# Mutational analysis of a nanobody interface with a bacterial GAF domain protein

The target was a bacterial GAF domain-containing protein, of which the sequence studied may represent a single domain. The binding site comprised one face of a helix, a short strand and the exposed loop that follows it.

Target sequence: MVKRYQDLLEIARLVSWCMNRDHLIKTCLDHINQRLGKRARYLLMEGDELKLHCWVGRYECPIEQVPVHKESIVWRIVEKGEPLNLTDPIEGYQHTLAEGVKIKSIIPLRYVDSLTQEEIRVGALIVDSGKQGVPISAEDFEYLKVIGELIGAAVGKAELSEQLIESYRKKEAMVKQTTDAFRNRITIIGTISRRIVRLAKDPALVQDAEILHQEIELLESHLERFEKYREI

Starting nanobody (VHH) sequence: QVQLVESGGGLVQAGGTLKLSCAASGSTSGLNVYAWYRQAPGKQRELVASILIGFPPYYADSVKGRFTISKDNAENTLYLRMNSLKPEDTAVYYCKARSVFSSDSEAYWGQGTQVTVSS

The predicted pose of the binder on its target:
Amino acid sequence: MVKRYQDLLEIARLVSWCMNRDHLIKTCLDHINQRLGKRARYLLMEGDELKLHCWVGRYECPIEQVPVHKESIVWRIVEKGEPLNLTDPIEGYQHTLAEGVKIKSIIPLRYVDSLTQEEIRVGALIVDSGKQGVPISAEDFEYLKVIGELIGAAVGKAELSEQLIESYRKKEAMVKQTTDAFRNRITIIGTISRRIVRLAKDPALVQDAEILHQEIELLESHLERFEKYREI
Amino acid sequence: QVQLVESGGGLVQAGGTLKLSCAASGSTSGLNVYAWYRQAPGKQRELVASILIGFPPYYADSVKGRFTISKDNAENTLYLRMNSLKPEDTAVYYCKARSVFSSDSEAYWGQGTQVTVSS
Repeated sequence: MVKRYQDLLEIARLVSWCMNRDHLIKTCLDHINQRLGKRARYLLMEGDELKLHCWVGRYECPIEQVPVHKESIVWRIVEKGEPLNLTDPIEGYQHTLAEGVKIKSIIPLRYVDSLTQEEIRVGALIVDSGKQGVPISAEDFEYLKVIGELIGAAVGKAELSEQLIESYRKKEAMVKQTTDAFRNRITIIGTISRRIVRLAKDPALVQDAEILHQEIELLESHLERFEKYREI
Repeated sequence: QVQLVESGGGLVQAGGTLKLSCAASGSTSGLNVYAWYRQAPGKQRELVASILIGFPPYYADSVKGRFTISKDNAENTLYLRMNSLKPEDTAVYYCKARSVFSSDSEAYWGQGTQVTVSS
């Protein structure tokens, strides 16, 4: 109990200042293996598929090649969003999961999008004892649910950060494209106005071209201030 | 609490058809695993067919192609349609229901209904 609290405190601190989601997830899996002596797998939702992202413990098959079908209990639990501790095989149900292990805990991983208030499903944590099929105790299952919430929080934080960075990059690119286009137009107009001043013999035309050139310089100044304000 | 009540058993000639019903009443909203078991005299209770809501049904090899399990959610009733009955199908048939989120020991069972197939 005390060591589990210390583990949870370490994980919570990593969520608070961890810059690497994958490191936090691997640390969570290591704690599960060390404290419970269980195997653990993290499945990541990528589009419409659940894929193995990382794991701990010994497997006799190439675990990274085992698919998760939409007809599996794992998929149903991810859709339902409710953790399941299977202590008995489901009546007649056939699992297609690794090594045929039927006794396991399935923890759906999720976070709440702060902008939409929608629950976003990001994957699942699967924990088992291997082929021996020893059930996960109710106490261990509660510990796993807390770890699942912490993983979900870490993924949500990482996703928000990536979205903010991408939004910023898109806005900067659009401003640069727009100001470059305007600058190109101003350069052409300025070149023509300077040619008119040099070649024109009519004093009124020269005066008009000088006024045009002054307006172009003001426009260039406005574009410079616009770029500077957004960069500050 | 949940109550399960089976009906539809009886005596039928080999090759005949029966339809068993299991009416569920009470606090049934969380139940999503439904099964038919049978127990012949002197034998252990065996799984015949099952449904996990949202998944294809399971059938024991001995009844595949002859038996059909279904659930009517509006009537809250589990069915077992038994075609091409054989004397080997003679048994007491039991209905079972539970939540996949609960342990098997918390499952609800009916009292059973006798099916007898004469040669």

All structures and effects on binding were computed from models of the interface, not measured. Residues were numbered sequentially along each chain, without an antibody numbering scheme. Each variant was made from, and compared with, the best design so far, termed the parent.

In the starting model, target Glu91 formed salt bridges with binder Lys96 and Arg98 and lay against binder Val33, Leu47 and Ser50. CDR2 met target Arg76 on the helix and Ile90, Gly92 and Tyr93 in the loop, while CDR3 reached from target Asp88 across to Leu84 and Ile77.

## The aromatic contacts of CDR2 and CDR3

Phe55Tyr added a hydroxyl to a CDR2 ring that rested against target Glu71, Ser72, Arg76 and Tyr93. It left the predicted hold on the target looser than that of the parent. The variant could not be placed reliably, but the ring's surroundings in this pose may have accommodated a polar group poorly.

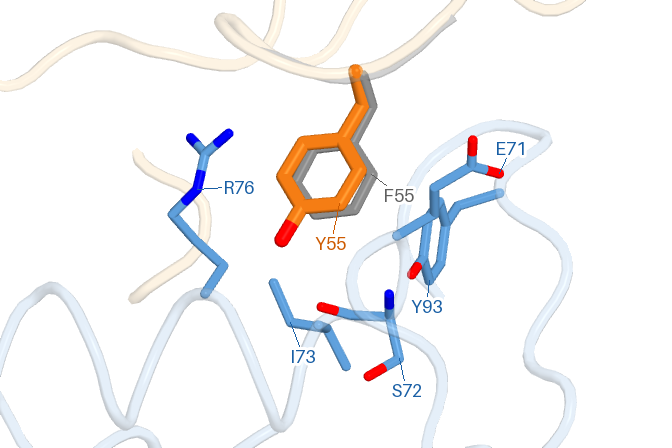
Phe55Tyr laid onto the parent's pose, with the old side chain in gray, the new one in orange and target Glu71, Ser72, Ile73, Arg76 and Tyr93 in blue. In every panel, a dashed line is a polar contact in that particular model; the discussion ignores those that don't recur across predictions.

Tyr58Pro/Ser105His replaced a CDR2 tyrosine lying against target Gly92 and a CDR3 serine with no stable target contact. The computed outcome was no real change in binding, and the parent was retained. The binding geometry was uncertain; either the tyrosine contributed little or the two mutations offset each other.

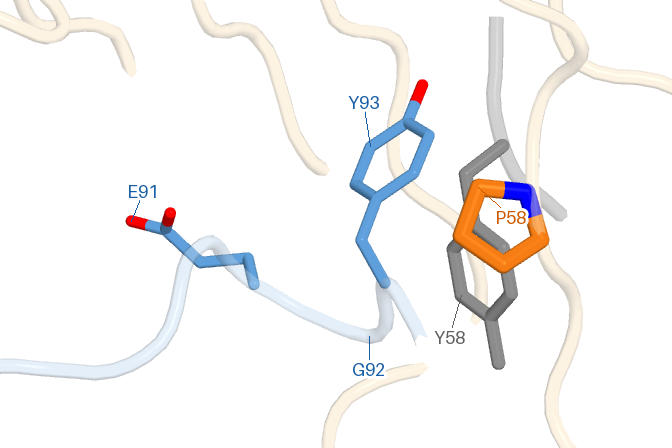
Tyr58Pro beside target Glu91, Gly92 and Tyr93.

Ile53Tyr/Phe101Ile altered a CDR2 residue whose backbone hydrogen-bonded to target Arg76, together with the CDR3 ring that covered target Ile77, Lys80, Glu82 and Leu84. The predicted effect on binding was unfavorable. No dependable structure emerged to distinguish the added bulk at position 53 from the altered packing at position 101.

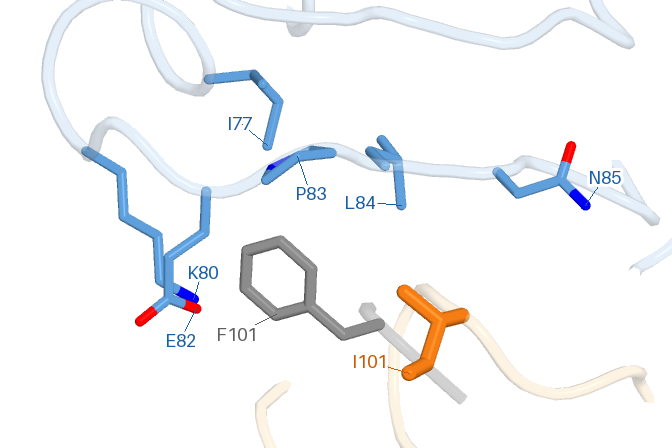
Phe101Ile near target Ile77, Lys80, Glu82 and Leu84.

## The pocket around target Glu91 and its flanks

Val33Tyr/Arg98Gln changed two residues touching target Glu91: a CDR1 valine and the CDR3 arginine that paired with its carboxylate. According to the prediction, the pair probably impaired binding. The new contacts were unresolved, although removing a salt bridge on which this parent may have depended was a plausible cause.

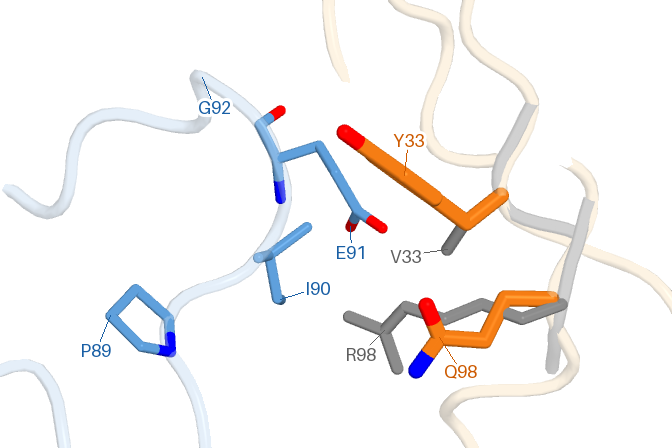
Val33Tyr/Arg98Gln laid onto the parent's pose, with target Pro89, Ile90, Glu91 and Gly92.

Val33Met alone lengthened the CDR1 side chain next to target Glu91. Modelled binding worsened, and no well-defined complex was obtained. A long, flexible side chain lacking a hydrogen-bond donor may have crowded the glutamate while offering it nothing in return.

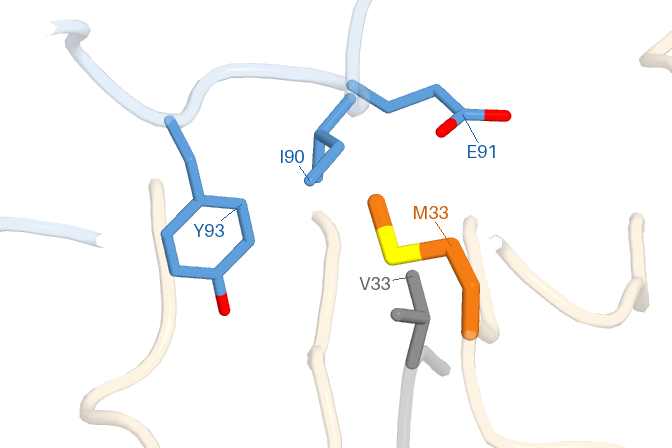
Val33Met with target Ile90, Glu91 and Tyr93.

Arg98Ser/Phe101His shortened the arginine paired with target Glu91 and placed a more polar ring at the position facing target Ile77 and Leu84. The nanobody's predicted hold loosened. Without a reliable pose, it could only be inferred that two CDR3 contacts had been weakened with nothing to replace them.

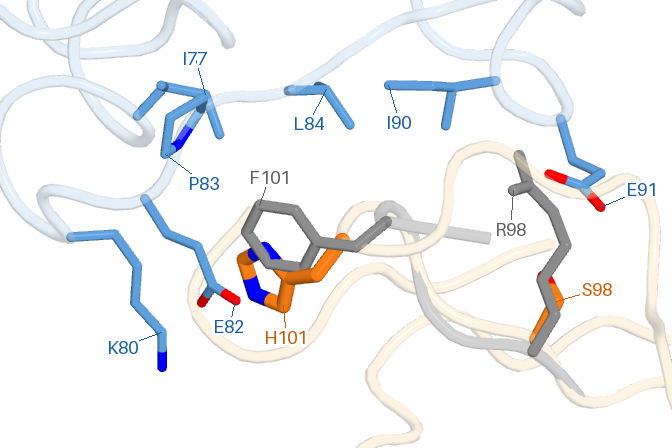
Arg98Ser/Phe101His laid onto the parent's pose, with target Ile77, Lys80, Leu84, Ile90 and Glu91.

Ser50Tyr/Ile53Val/Gly54Pro/Phe101Ser spanned the site. Binder Ser50 had hydrogen-bonded to the backbone of target Glu91, the backbones of binder Ile53 and Gly54 had engaged target Arg76, and binder Phe101 had covered the patch around target Leu84. The outcome was a predicted loss of binding, with no clear placement of the nanobody. Crowding at position 50 or backbone strain from proline might have contributed, but the four effects were inseparable.

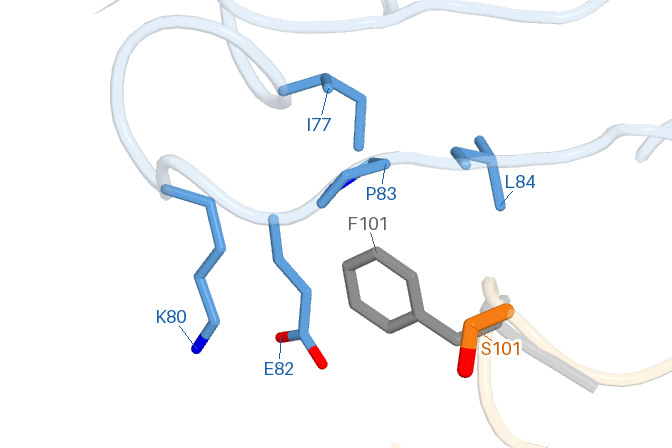
Phe101Ser laid onto the parent's pose, with target Ile77, Lys80, Glu82, Pro83 and Leu84.

Gly54Asn/Arg98His replaced the glycine whose backbone met target Arg76 and the arginine paired with target Glu91. Its computed effect on binding was unfavorable, so the starting design remained the parent. The geometry was again uncertain. Histidine, being shorter and mostly uncharged, was unlikely to preserve the salt bridge, and asparagine may also have disturbed the CDR2 turn.

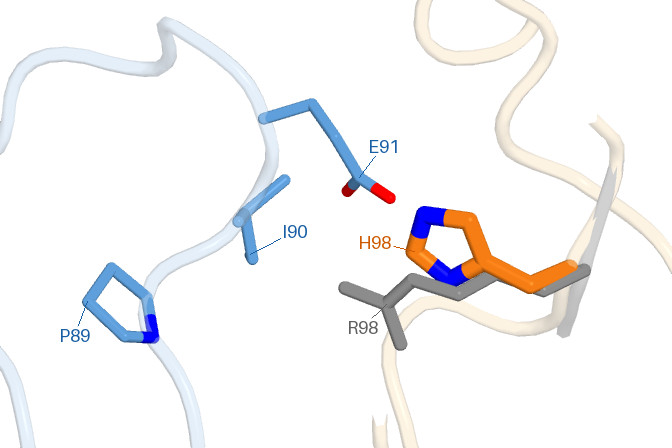
Arg98His laid onto the parent's pose, with target Pro89, Ile90 and Glu91.

## CDR2 and CDR3 along the target loop

Tyr58Pro/Phe101Thr removed two aromatic rings, one against target Gly92 and the other against target Ile77, Lys80, Glu82 and Leu84. The prediction indicated that this probably improved binding, and the variant became the parent.

Binder Pro58 lay against target Gly92 and Tyr93, while binder Thr101 gave up the former packing and formed a backbone hydrogen bond to target Thr87. The backbones of binder Leu52 and Pro56 gained hydrogen bonds to target Tyr93, and binder Phe55 moved from target Glu71 and Ser72 toward Ile77. Binder Arg98 stopped packing against target Glu91 but kept the salt bridge. These changes suggested that the nanobody had reseated itself along the loop, although neither mutation could be credited alone.

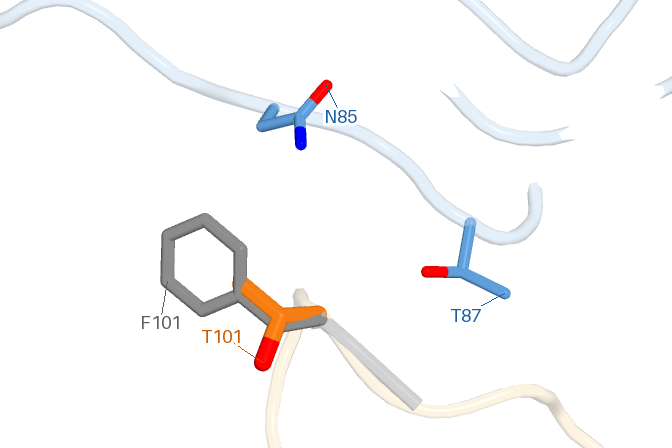
Phe101Thr with target Asn85 and Thr87, the earlier binder being laid onto the variant's pose.

Pro58Tyr/Arg98Gln restored tyrosine where proline touched target Gly92 and Tyr93, and replaced the arginine that engaged target Glu91 and the backbone of target Pro89. Predicted binding worsened greatly, and no trustworthy pose was found. The tyrosine may have disrupted the new CDR2 seating just as the arginine's polar contacts were withdrawn.

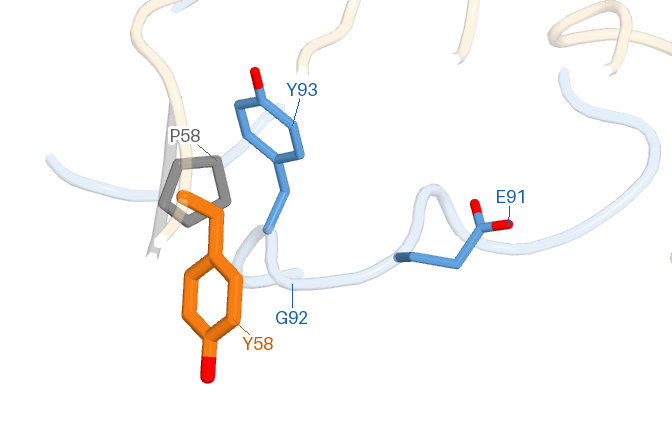
Pro58Tyr laid onto the parent's pose, with target Glu91, Gly92 and Tyr93.

Leu52Met changed a CDR2 residue that rested on target Ile90 and Tyr93 and hydrogen-bonded to the latter through its backbone. It left the modelled hold about as it was and was not carried forward. Methionine kept these contacts and also reached target Ile73, but binder Phe55 lost contact with target Ile77, suggesting an even exchange of hydrophobic packing.

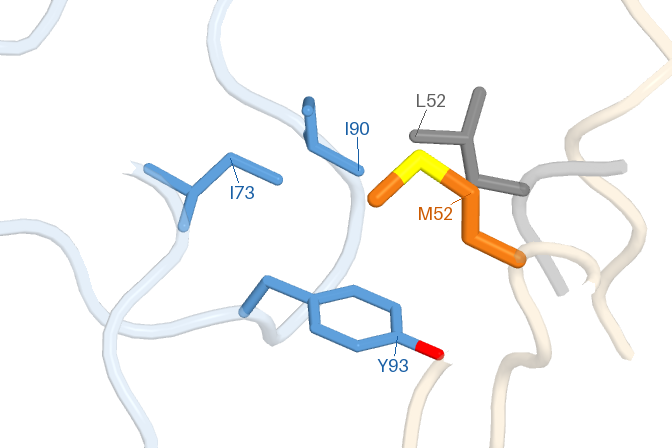
Leu52Met among target Ile73, Ile90 and Tyr93.

Ser50Lys/Pro56Met replaced the serine bonded to the backbone of target Glu91 and the proline whose backbone bonded to target Tyr93. The outcome was a large loss of predicted binding, and the complex was poorly defined. Lysine was probably too long for the serine's place, and removing proline may have relaxed the shape of CDR2.

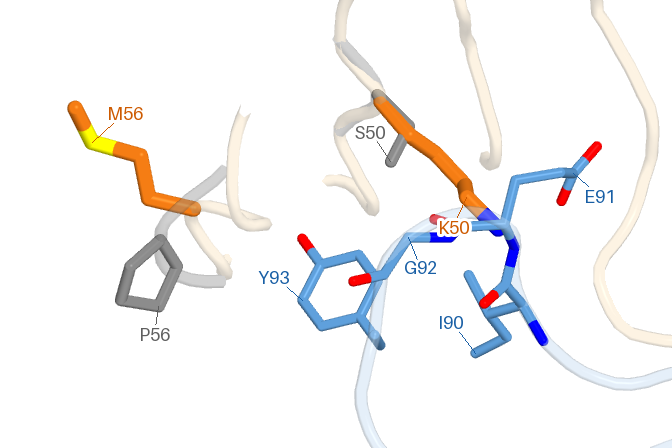
Ser50Lys/Pro56Met laid onto the parent's pose, with target Ile90, Glu91, Gly92 and Tyr93.

Ser50His/Pro56Ile put a ring and a branched side chain at the same contacts with target Glu91 and Tyr93. The computed effect on binding was strongly unfavorable, again without a reliable structure. Every variant that enlarged position 50 had fared worse, consistent with limited room there, though each also carried other mutations.

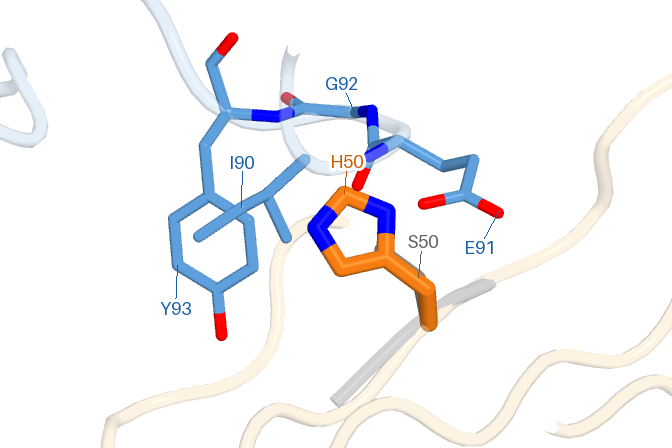
Ser50His laid onto the parent's pose, with target Ile90, Glu91, Gly92 and Tyr93.

## The helix face and the acidic loop residues

Phe55Tyr was next introduced into the current parent, where the ring contacted target Ile73, Arg76, Ile77, Lys80 and Tyr93. In the model it probably improved binding, and it was carried forward.

Tyrosine kept the same neighbors. Elsewhere, binder Ser103 gained a hydrogen bond to target Asp88 and binder Val100 lost contact with target Leu84. The local contacts did not explain the gain. Because the same mutation had been unfavorable in the starting design, the ring's shift along the helix may have given the hydroxyl a more suitable environment.

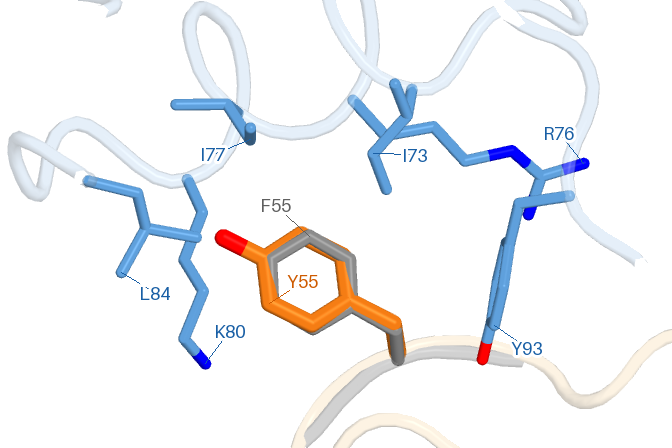
Phe55Tyr with target Ile73, Arg76, Ile77, Lys80, Leu84 and Tyr93.

Val33Tyr/Ser105His enlarged the CDR1 valine, which now touched target Ile90, and a CDR3 serine that still lacked a stable partner. Predicted binding improved, and the variant became the parent.

Binder Tyr33 lay against target Ile90 and Glu91 and hydrogen-bonded to the glutamate's backbone. Binder His105 contacted target Thr87 and hydrogen-bonded to target Asp88, while the backbone of binder Val100 bonded to target Thr87. Binder Lys96 and Arg98 both lost their salt bridges to target Glu91, the arginine also leaving target Pro89 and pairing with target Asp88. The new contacts apparently outweighed these losses, though the contribution of each mutation was unknown.

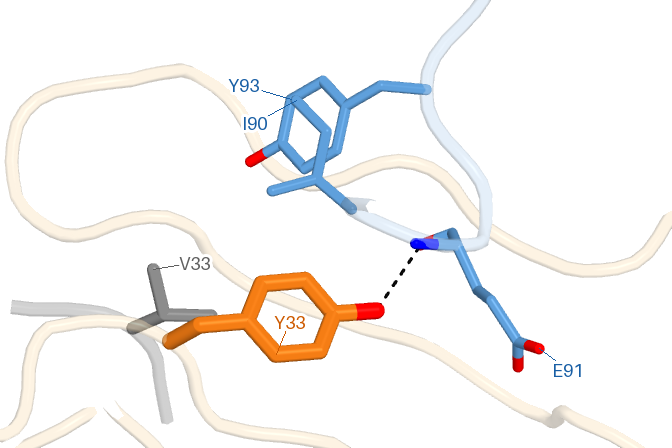
Val33Tyr with target Ile90, Glu91 and Tyr93.

Ile51Tyr/Ile53Thr/Arg98Gln/Ser99Asn replaced the arginine now paired with target Asp88, along with binder Ile51, Ile53 and Ser99, which only grazed target Tyr93, Lys80 and Asp88, respectively. The combination left the predicted hold tighter, and all four mutations were kept.

Binder Gln98 hydrogen-bonded to and rested against target Asp88, whereas the other three positions stayed marginal. Binder Tyr37, Leu52 and Thr101 gained packing against target Glu91, Ile90 and Asn85, respectively, and binder Tyr33 lost its packing against target Glu91. Glutamine may have been acceptable here because position 98 no longer anchored that glutamate, but no single mutation could be assigned the gain.

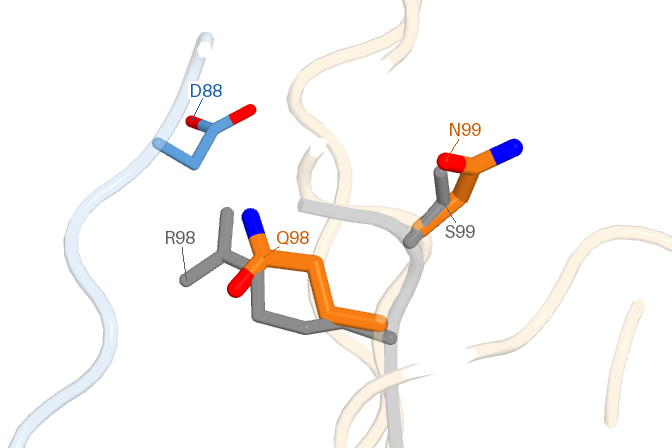
Arg98Gln/Ser99Asn beside target Asp88.

## The interface as a whole

This last variant was the best overall and was predicted to bind far better than the starting design, in a confidently modelled complex. It carried Val33Tyr/Ile51Tyr/Ile53Thr/Phe55Tyr/Tyr58Pro/Arg98Gln/Ser99Asn/Phe101Thr/Ser105His.

Final nanobody sequence: QVQLVESGGGLVQAGGTLKLSCAASGSTSGLNYYAWYRQAPGKQRELVASYLTGYPPPYADSVKGRFTISKDNAENTLYLRMNSLKPEDTAVYYCKAQNVTSSDHEAYWGQGTQVTVSS

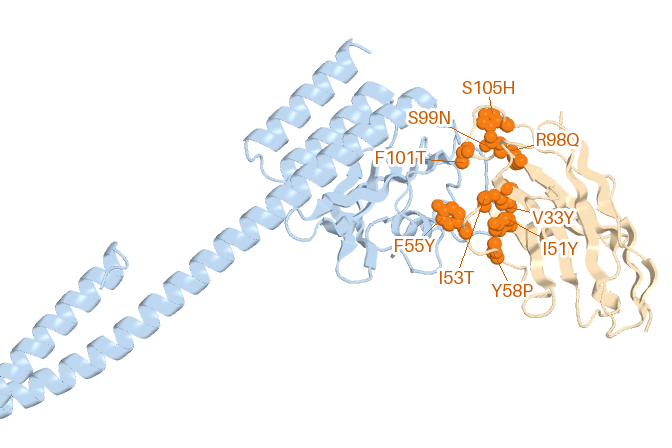
The final complex, with the target in pale blue, the nanobody in pale orange and side chains differing from the starting design as orange spheres.

The predictions favored a binder that followed the target loop from Thr87 to Tyr93 with close packing and hydrogen bonds, many involving backbone atoms. Around target Glu91, they favored a small serine at binder position 50, hydrogen-bonding tyrosines at 33 and 37, and leucine at 47. Around target Tyr93, they favored an aliphatic residue at binder position 52, either leucine or methionine, and prolines at 56 and 58, with tyrosine at 55 covering the helix. In CDR3, polar Gln98 and His105 suited target Asp88, binder Thr101 lay on the target strand, and the backbones of binder Val100 and Ser102 engaged target Thr87.

The predictions disfavored variants that enlarged binder position 50, especially when Pro56 was also replaced, and those that removed binder Arg98 while it still paired with target Glu91. Methionine at position 33 was also disfavored in the starting design. Most of these preferences came from combined mutations, and some depended on the pose: as Phe55Tyr showed, a side chain disfavored in one parent could be favored once its surroundings had changed.